# Mutating an antibody Fv against a Bacillota macrophage migration inhibitory factor family protein

Target sequence: MPQIIIKGMKKQDIKTISKGLVDELQQIIGCPRDYFTIEAVESAFILDGEEVAGTPFVQVNWFDRGQEVQDKAAMAIDECIRRVGYPQIDVFFLVLEESKYYENGKHY

Starting Fv, numbered sequentially along each chain: VH: QVQLVQSGAEVKKPGASVKVSCKASGYTSTFSDMHWVRQAPGQGLEWMGYISRYRGYKSYHQNFKDRVTMTRDTSISTAYMELSRLRSDDTAVYYCARPGPRDIWTPRMSIWGQGTTVTVSS VL: DIVMSQSPSSLSASVGDRVTITCKSSQSLSGEYAVYILLAWYQQKPGKSPKLLIYWADKLESGVPDRFSGSGSGTDFTLTISSLQPEDFATYYCQQQQYGYTFGQGTKLEIK

Every structure and effect on binding described here is a computed estimate, presumably reasonable but never measured.

## VL Tyr36 to Phe and VL Leu38 to Ile

VL Tyr36, which lies against target Ile28, Ile29 and Gly30 and shares a backbone hydrogen bond with target Gln27, becomes Phe. VL Leu38, which touches target Gln26, becomes Ile.

This variant is expected to be a weaker binder, so the starting Fv remains the working design. Both new residues keep the old contacts, and VH Ser52 even gains a hydrogen bond to target Asp34. The contacts do not explain the setback.

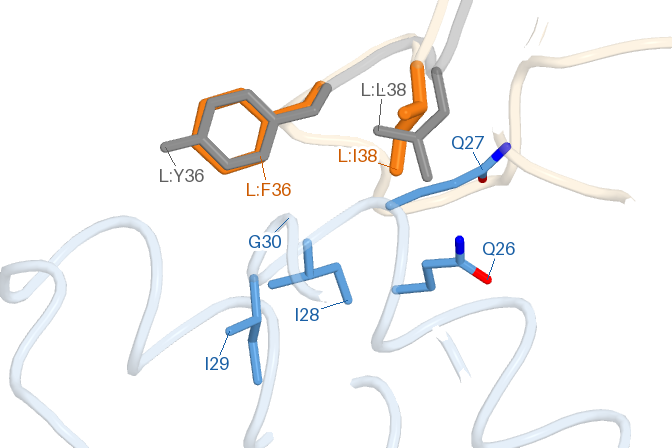
VL Tyr36 to Phe and Leu38 to Ile beside target Gln26 through Gly30, with old side chains gray, new ones orange and target residues blue. Only one of the repeated predictions is pictured each time, with dashes for its possible hydrogen bonds; the text counts only contacts that most of the models share.

## VL Tyr33 to Leu

VL Tyr33 rests on the target's helical residues Ile28, Met75, Ala76 and Glu79, and hydrogen-bonds to that glutamate.

With Leu here, the Fv is expected to be a stronger binder and becomes the working design. Leucine keeps the nonpolar contacts but leaves target Glu79, and VL Glu32 no longer sits near that like charge. An aliphatic side chain probably suffices for this greasy patch, and easing the repulsion may outweigh the lost hydrogen bond.

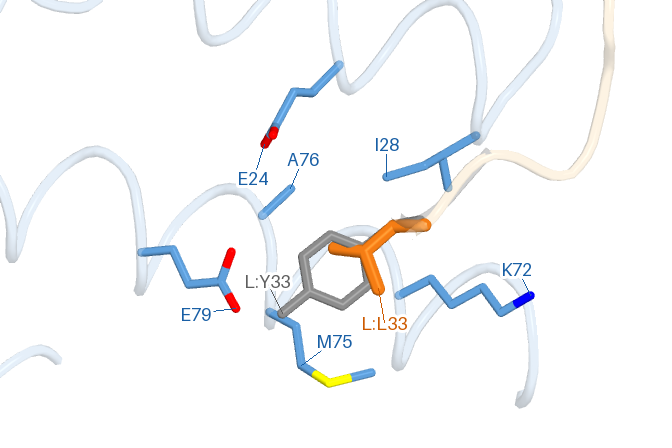
VL Tyr33 to Leu, with target Ile28, Met75, Ala76 and Glu79.

## VH Phe31 to Asp and VL Gln98 to Phe

Asp replaces VH Phe31, which has no lasting contact with the target. Phe replaces VL Gln98, which hydrogen-bonds to target Gln27 and the backbone of target Asp23.

A stronger binder is expected, and both mutations are carried forward. VL Phe98 spreads across target Asp23, Gln26 and Gln27, with its backbone bonding to Gln26, while VH Asp31 stays unengaged. Elsewhere, the VH Ile104 backbone bonds to target Tyr35, VL Tyr99 meets target Arg33, and VL Ala34 leaves target Gln27. The ring's broad coverage of the helix may help, but neither mutation is tested alone.

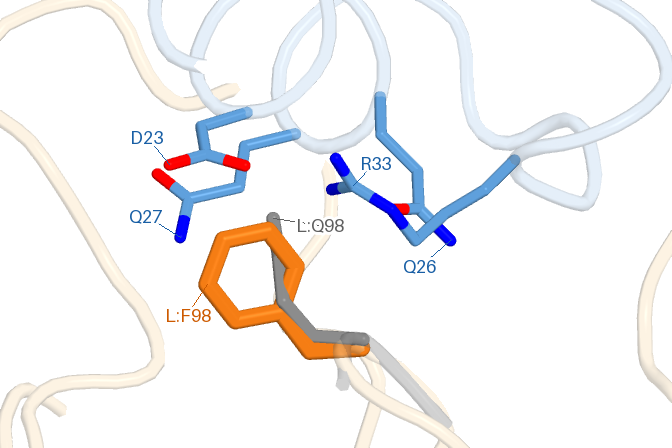
VL Gln98 to Phe, with target Asp23, Gln26, Gln27 and Arg33.

## VL Glu32 to Lys

VL Glu32 now makes no persistent target contact, and Lys reverses its charge.

The variant is expected to bind about as well as the working design, which keeps Glu. The lysine does form a salt bridge with target Glu79. Such pairs can gain little once the cost of shedding water and ordering a flexible side chain is paid, as may be the case here.

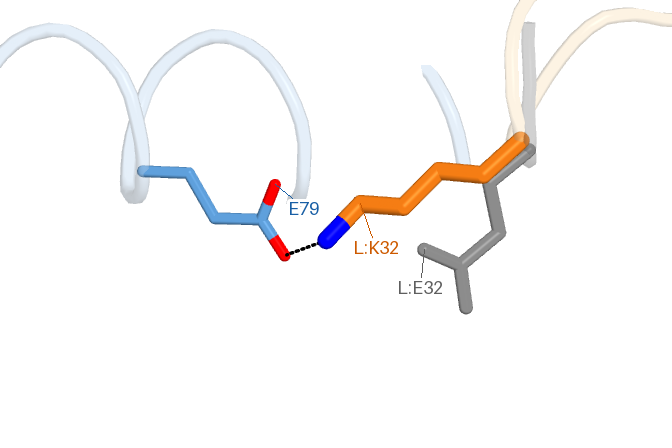
VL Glu32 to Lys, with target Glu79.

## VH Ser52 to His

The small VH Ser52 only grazes target Asp34 and Tyr35.

Histidine is expected to make a weaker binder and is not kept. It presses against target Tyr35, and contacts shift elsewhere: VH Tyr54 trades target Thr37 for Glu103, and VL Phe98 loses its backbone bond to target Gln26. The ring may be too bulky to fit without disturbing the interface.

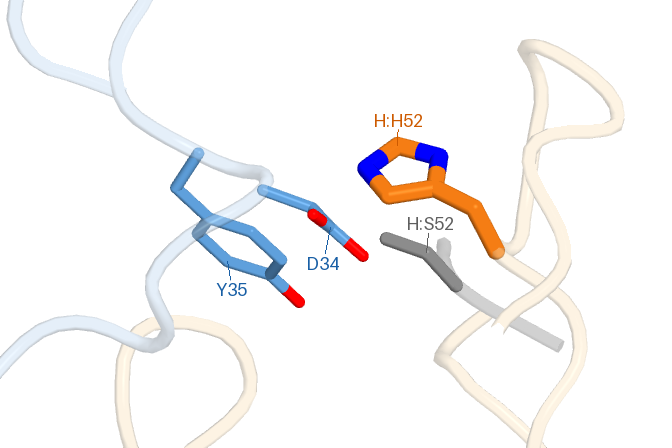
VH Ser52 to His, with target Asp34 and Tyr35.

## VH Ser52 to Arg

The same serine, at the fringe of target Asp34 and Tyr35, becomes a long, positive arginine.

Again the expectation is a weaker binder, so Ser stays. Arginine touches both target residues and bonds to the Asp34 backbone, but forms no salt bridge, and VH Tyr57 loses its contact with that aspartate. Together, the two substitutions suggest that this position suits a small residue.

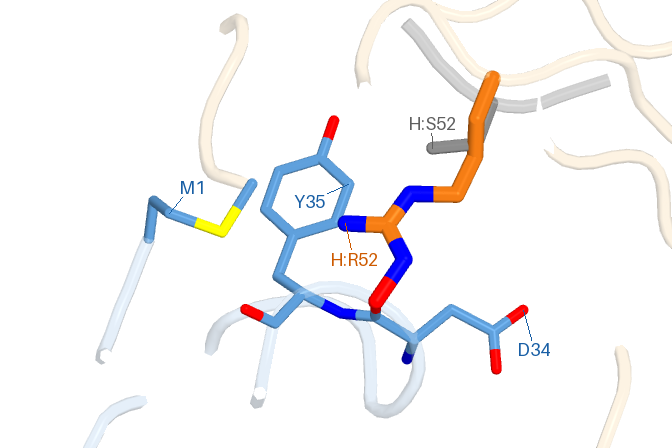
VH Ser52 to Arg, with target Met1, Asp34 and Tyr35.

## VH Ile104 to Glu and VH Trp105 to Tyr

VH Ile104, whose backbone bonds to target Tyr35, becomes Glu. VH Trp105, which nestles among target Met1, Tyr35, Phe63 and Tyr108 and hydrogen-bonds to target Glu98, becomes Tyr.

The pair is expected to give a stronger binder and joins the working design. VH Tyr105 retains the tryptophan's partners and hydrogen bond, and also lies against target Glu98. VH Glu104 merely skims target Tyr35, VH Pro107 eases off target Pro32, and VL Ala34 regains target Gln27. A phenol may fit this largely aromatic pocket better than an indole, although the credit cannot be divided between the mutations.

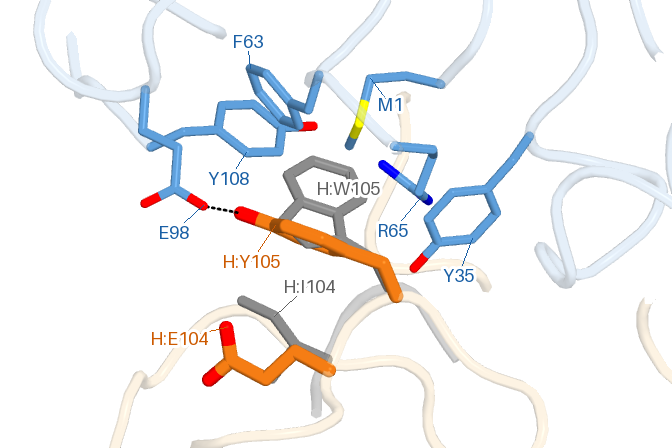
VH Ile104 to Glu and Trp105 to Tyr, with target Met1, Tyr35, Phe63, Glu98 and Tyr108.

## VH Arg55 to Asn and VH Pro107 to Gln

Asn takes the place of VH Arg55, whose backbone hydrogen-bonds to target Glu103. Gln replaces VH Pro107, which brushes target Gly30 and Pro32.

This Fv is expected to be a weaker binder, and both mutations are dropped. VH Gln107 settles against target Pro32, but VH Asn55 has no stable partner, and VH Tyr105 loses its hold on target Glu98. Those losses may outweigh the contacts gained. Removing proline could also loosen its loop.

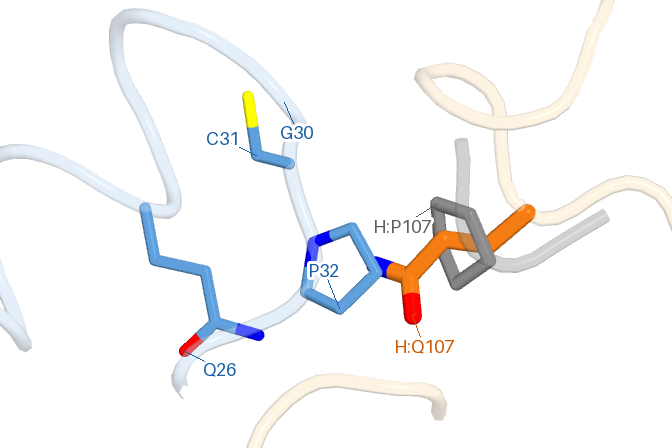
VH Pro107 to Gln, with target Gln26, Gly30, Cys31 and Pro32.

## VL Glu32 to Lys, revisited

VL Glu32, still without a regular partner on the target, becomes Lys in the updated working design.

Predicted binding is essentially unchanged, and Glu remains. This time the lysine makes no lasting contact, which supports the idea that the earlier salt bridge matters little.

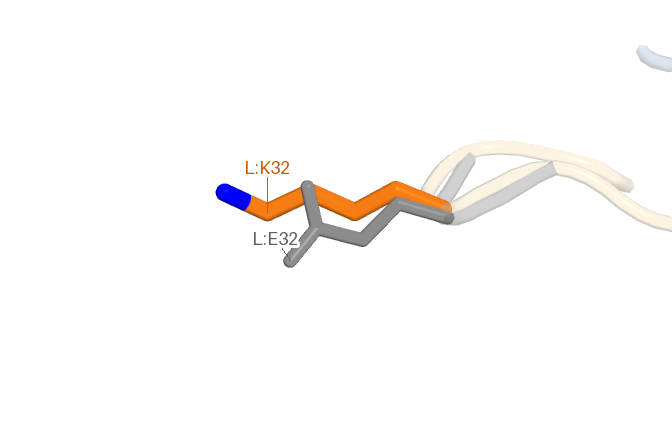
VL Glu32 to Lys, with no target residue near enough to draw.

## VH Tyr54 to Thr and VL Leu33 to Tyr

VH Tyr54, which covers target Met1, Tyr35 and Thr37, shrinks to Thr. VL Leu33, on target Ile28, Met75 and Ala76, reverts to Tyr.

The result is expected to be a weaker binder, leaving the working design unchanged. Threonine hardly reaches the target, VH Tyr105 loses target Met1 and Tyr35, and VH Arg55 loses its bond to target Glu103. VL Tyr33 keeps the nonpolar contacts, but VL Glu32 again approaches target Glu79. Both lost aromatic packing and renewed repulsion plausibly contribute.

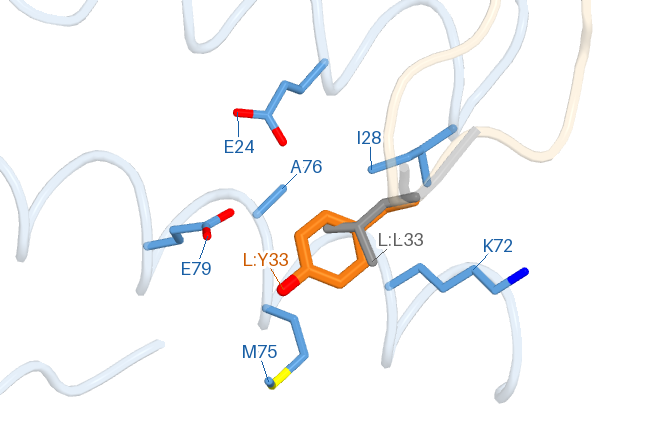
VL Leu33 to Tyr, with target Ile28, Met75, Ala76 and Glu79.

## VH Arg55 to Gln and VL Gln97 to Leu

VH Arg55 becomes Gln and VL Gln97 becomes Leu. The old residues hydrogen-bond through their backbones, to target Glu103 and Gln26 respectively.

A weaker binder is predicted, so neither mutation is retained. VL Leu97 preserves its bond, whereas VH Gln55 is left only faintly touching target Glu103. That points toward VH position 55, without excluding a cost from the leucine.

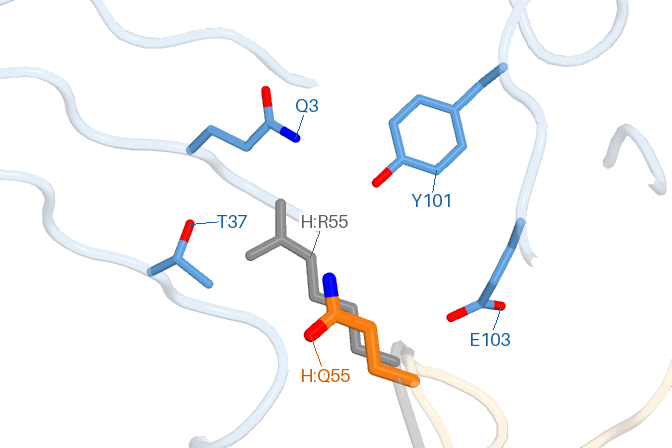
VH Arg55 to Gln, with target Gln3, Thr37, Tyr101 and Glu103.

## VH Arg53 to His and VL Tyr36 to Leu

VH Arg53, which forms a salt bridge with target Glu103 and leans on target Tyr108, becomes His. VL Tyr36, lying along target Ile28 through Gly30, becomes Leu.

Together they are expected to yield a weaker binder and are discarded. Histidine still touches target Tyr108 but loses the salt bridge, and leucine keeps only the backbone bond to target Gln27. Either the missing charge or the missing flat ring could be responsible.

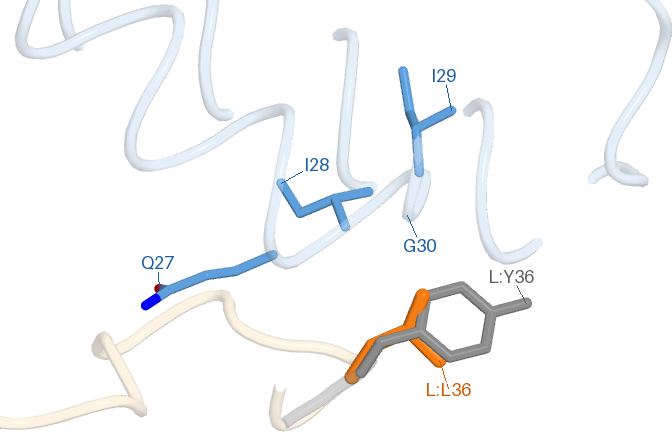
VL Tyr36 to Leu, with target Gln27 through Gly30.

## VH Arg55 to Ile

VH Arg55, with its backbone bond to target Glu103, is changed on its own to the branched, nonpolar Ile.

This variant is expected to be a much weaker binder, and Arg stays. Isoleucine finds no steady partner, and the Fv shifts on the target. Contacts with target Arg65 appear, but VH Asp33 loses target Tyr35 and VH Arg53 loses target Tyr108. Asn, Gln and Ile all forfeit the Glu103 bond, so arginine's side chain probably helps position the loop, perhaps through attraction to that acid.

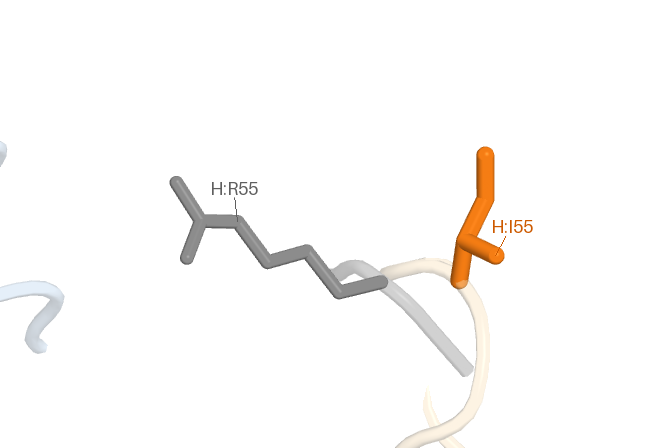
VH Arg55 to Ile, with the old binder laid onto the new pose and no target residue near enough to draw.

## VL Phe98 to Asn

VL Phe98, spanning target Asp23, Gln26 and Gln27, becomes the small, polar Asn.

Neither a stronger nor a weaker binder is expected, so Phe remains. Asparagine keeps the backbone bond to target Gln26 and adds a hydrogen bond to target Gln27, which may offset the lost packing. A ring appears optional here.

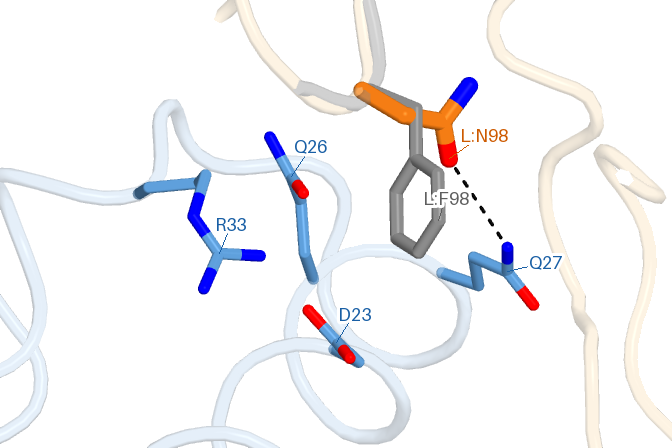
VL Phe98 to Asn, with target Asp23, Gln26, Gln27 and Arg33.

## The resulting design

The best design carries VH Phe31 to Asp, Ile104 to Glu and Trp105 to Tyr, plus VL Tyr33 to Leu and Gln98 to Phe. It is expected to be a much stronger binder than the starting Fv, and its interface is predicted with confidence.

Final sequence: VH: QVQLVQSGAEVKKPGASVKVSCKASGYTSTDSDMHWVRQAPGQGLEWMGYISRYRGYKSYHQNFKDRVTMTRDTSISTAYMELSRLRSDDTAVYYCARPGPRDEYTPRMSIWGQGTTVTVSS VL: DIVMSQSPSSLSASVGDRVTITCKSSQSLSGELAVYILLAWYQQKPGKSPKLLIYWADKLESGVPDRFSGSGSGTDFTLTISSLQPEDFATYYCQQQFYGYTFGQGTKLEIK

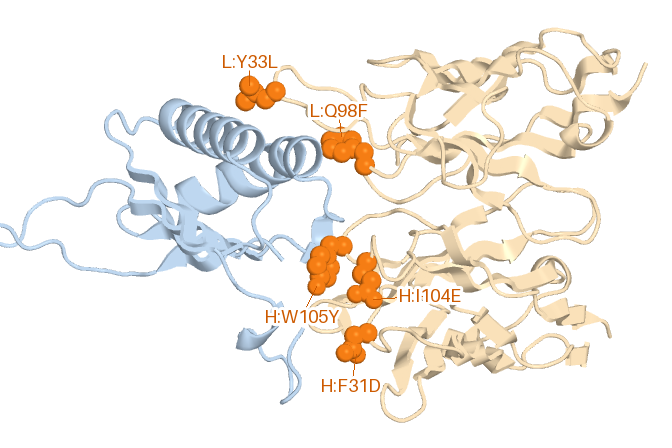
The whole final complex, with the target pale blue, the binder pale orange and the mutated side chains as orange spheres.

## What this target wants

In VH, the predictions favor aromatic residues around target Met1 and Tyr35: Tyr at 54, and at 105 a ring that can also hydrogen-bond to target Glu98, with Tyr faring best in company with Glu104. They favor arginines at VH 53 and 55 near target Glu103, and a small residue at VH 52. VH Asp33 and Tyr50 bond to target Tyr35 and Asp34 respectively, though neither is varied.

In VL, backbone hydrogen bonds hold target Gln26 and Gln27. The predictions favor Leu at VL 33 on the nonpolar helical patch and Tyr at VL 36, although replacements for that tyrosine appear only in paired mutations. VL 98 accepts Phe or Asn, and VL 32 accepts Glu or Lys.

The predictions argue against enlarging VH Ser52, drawing VL Glu32 toward target Glu79, and replacing VH Arg55, above all with isoleucine.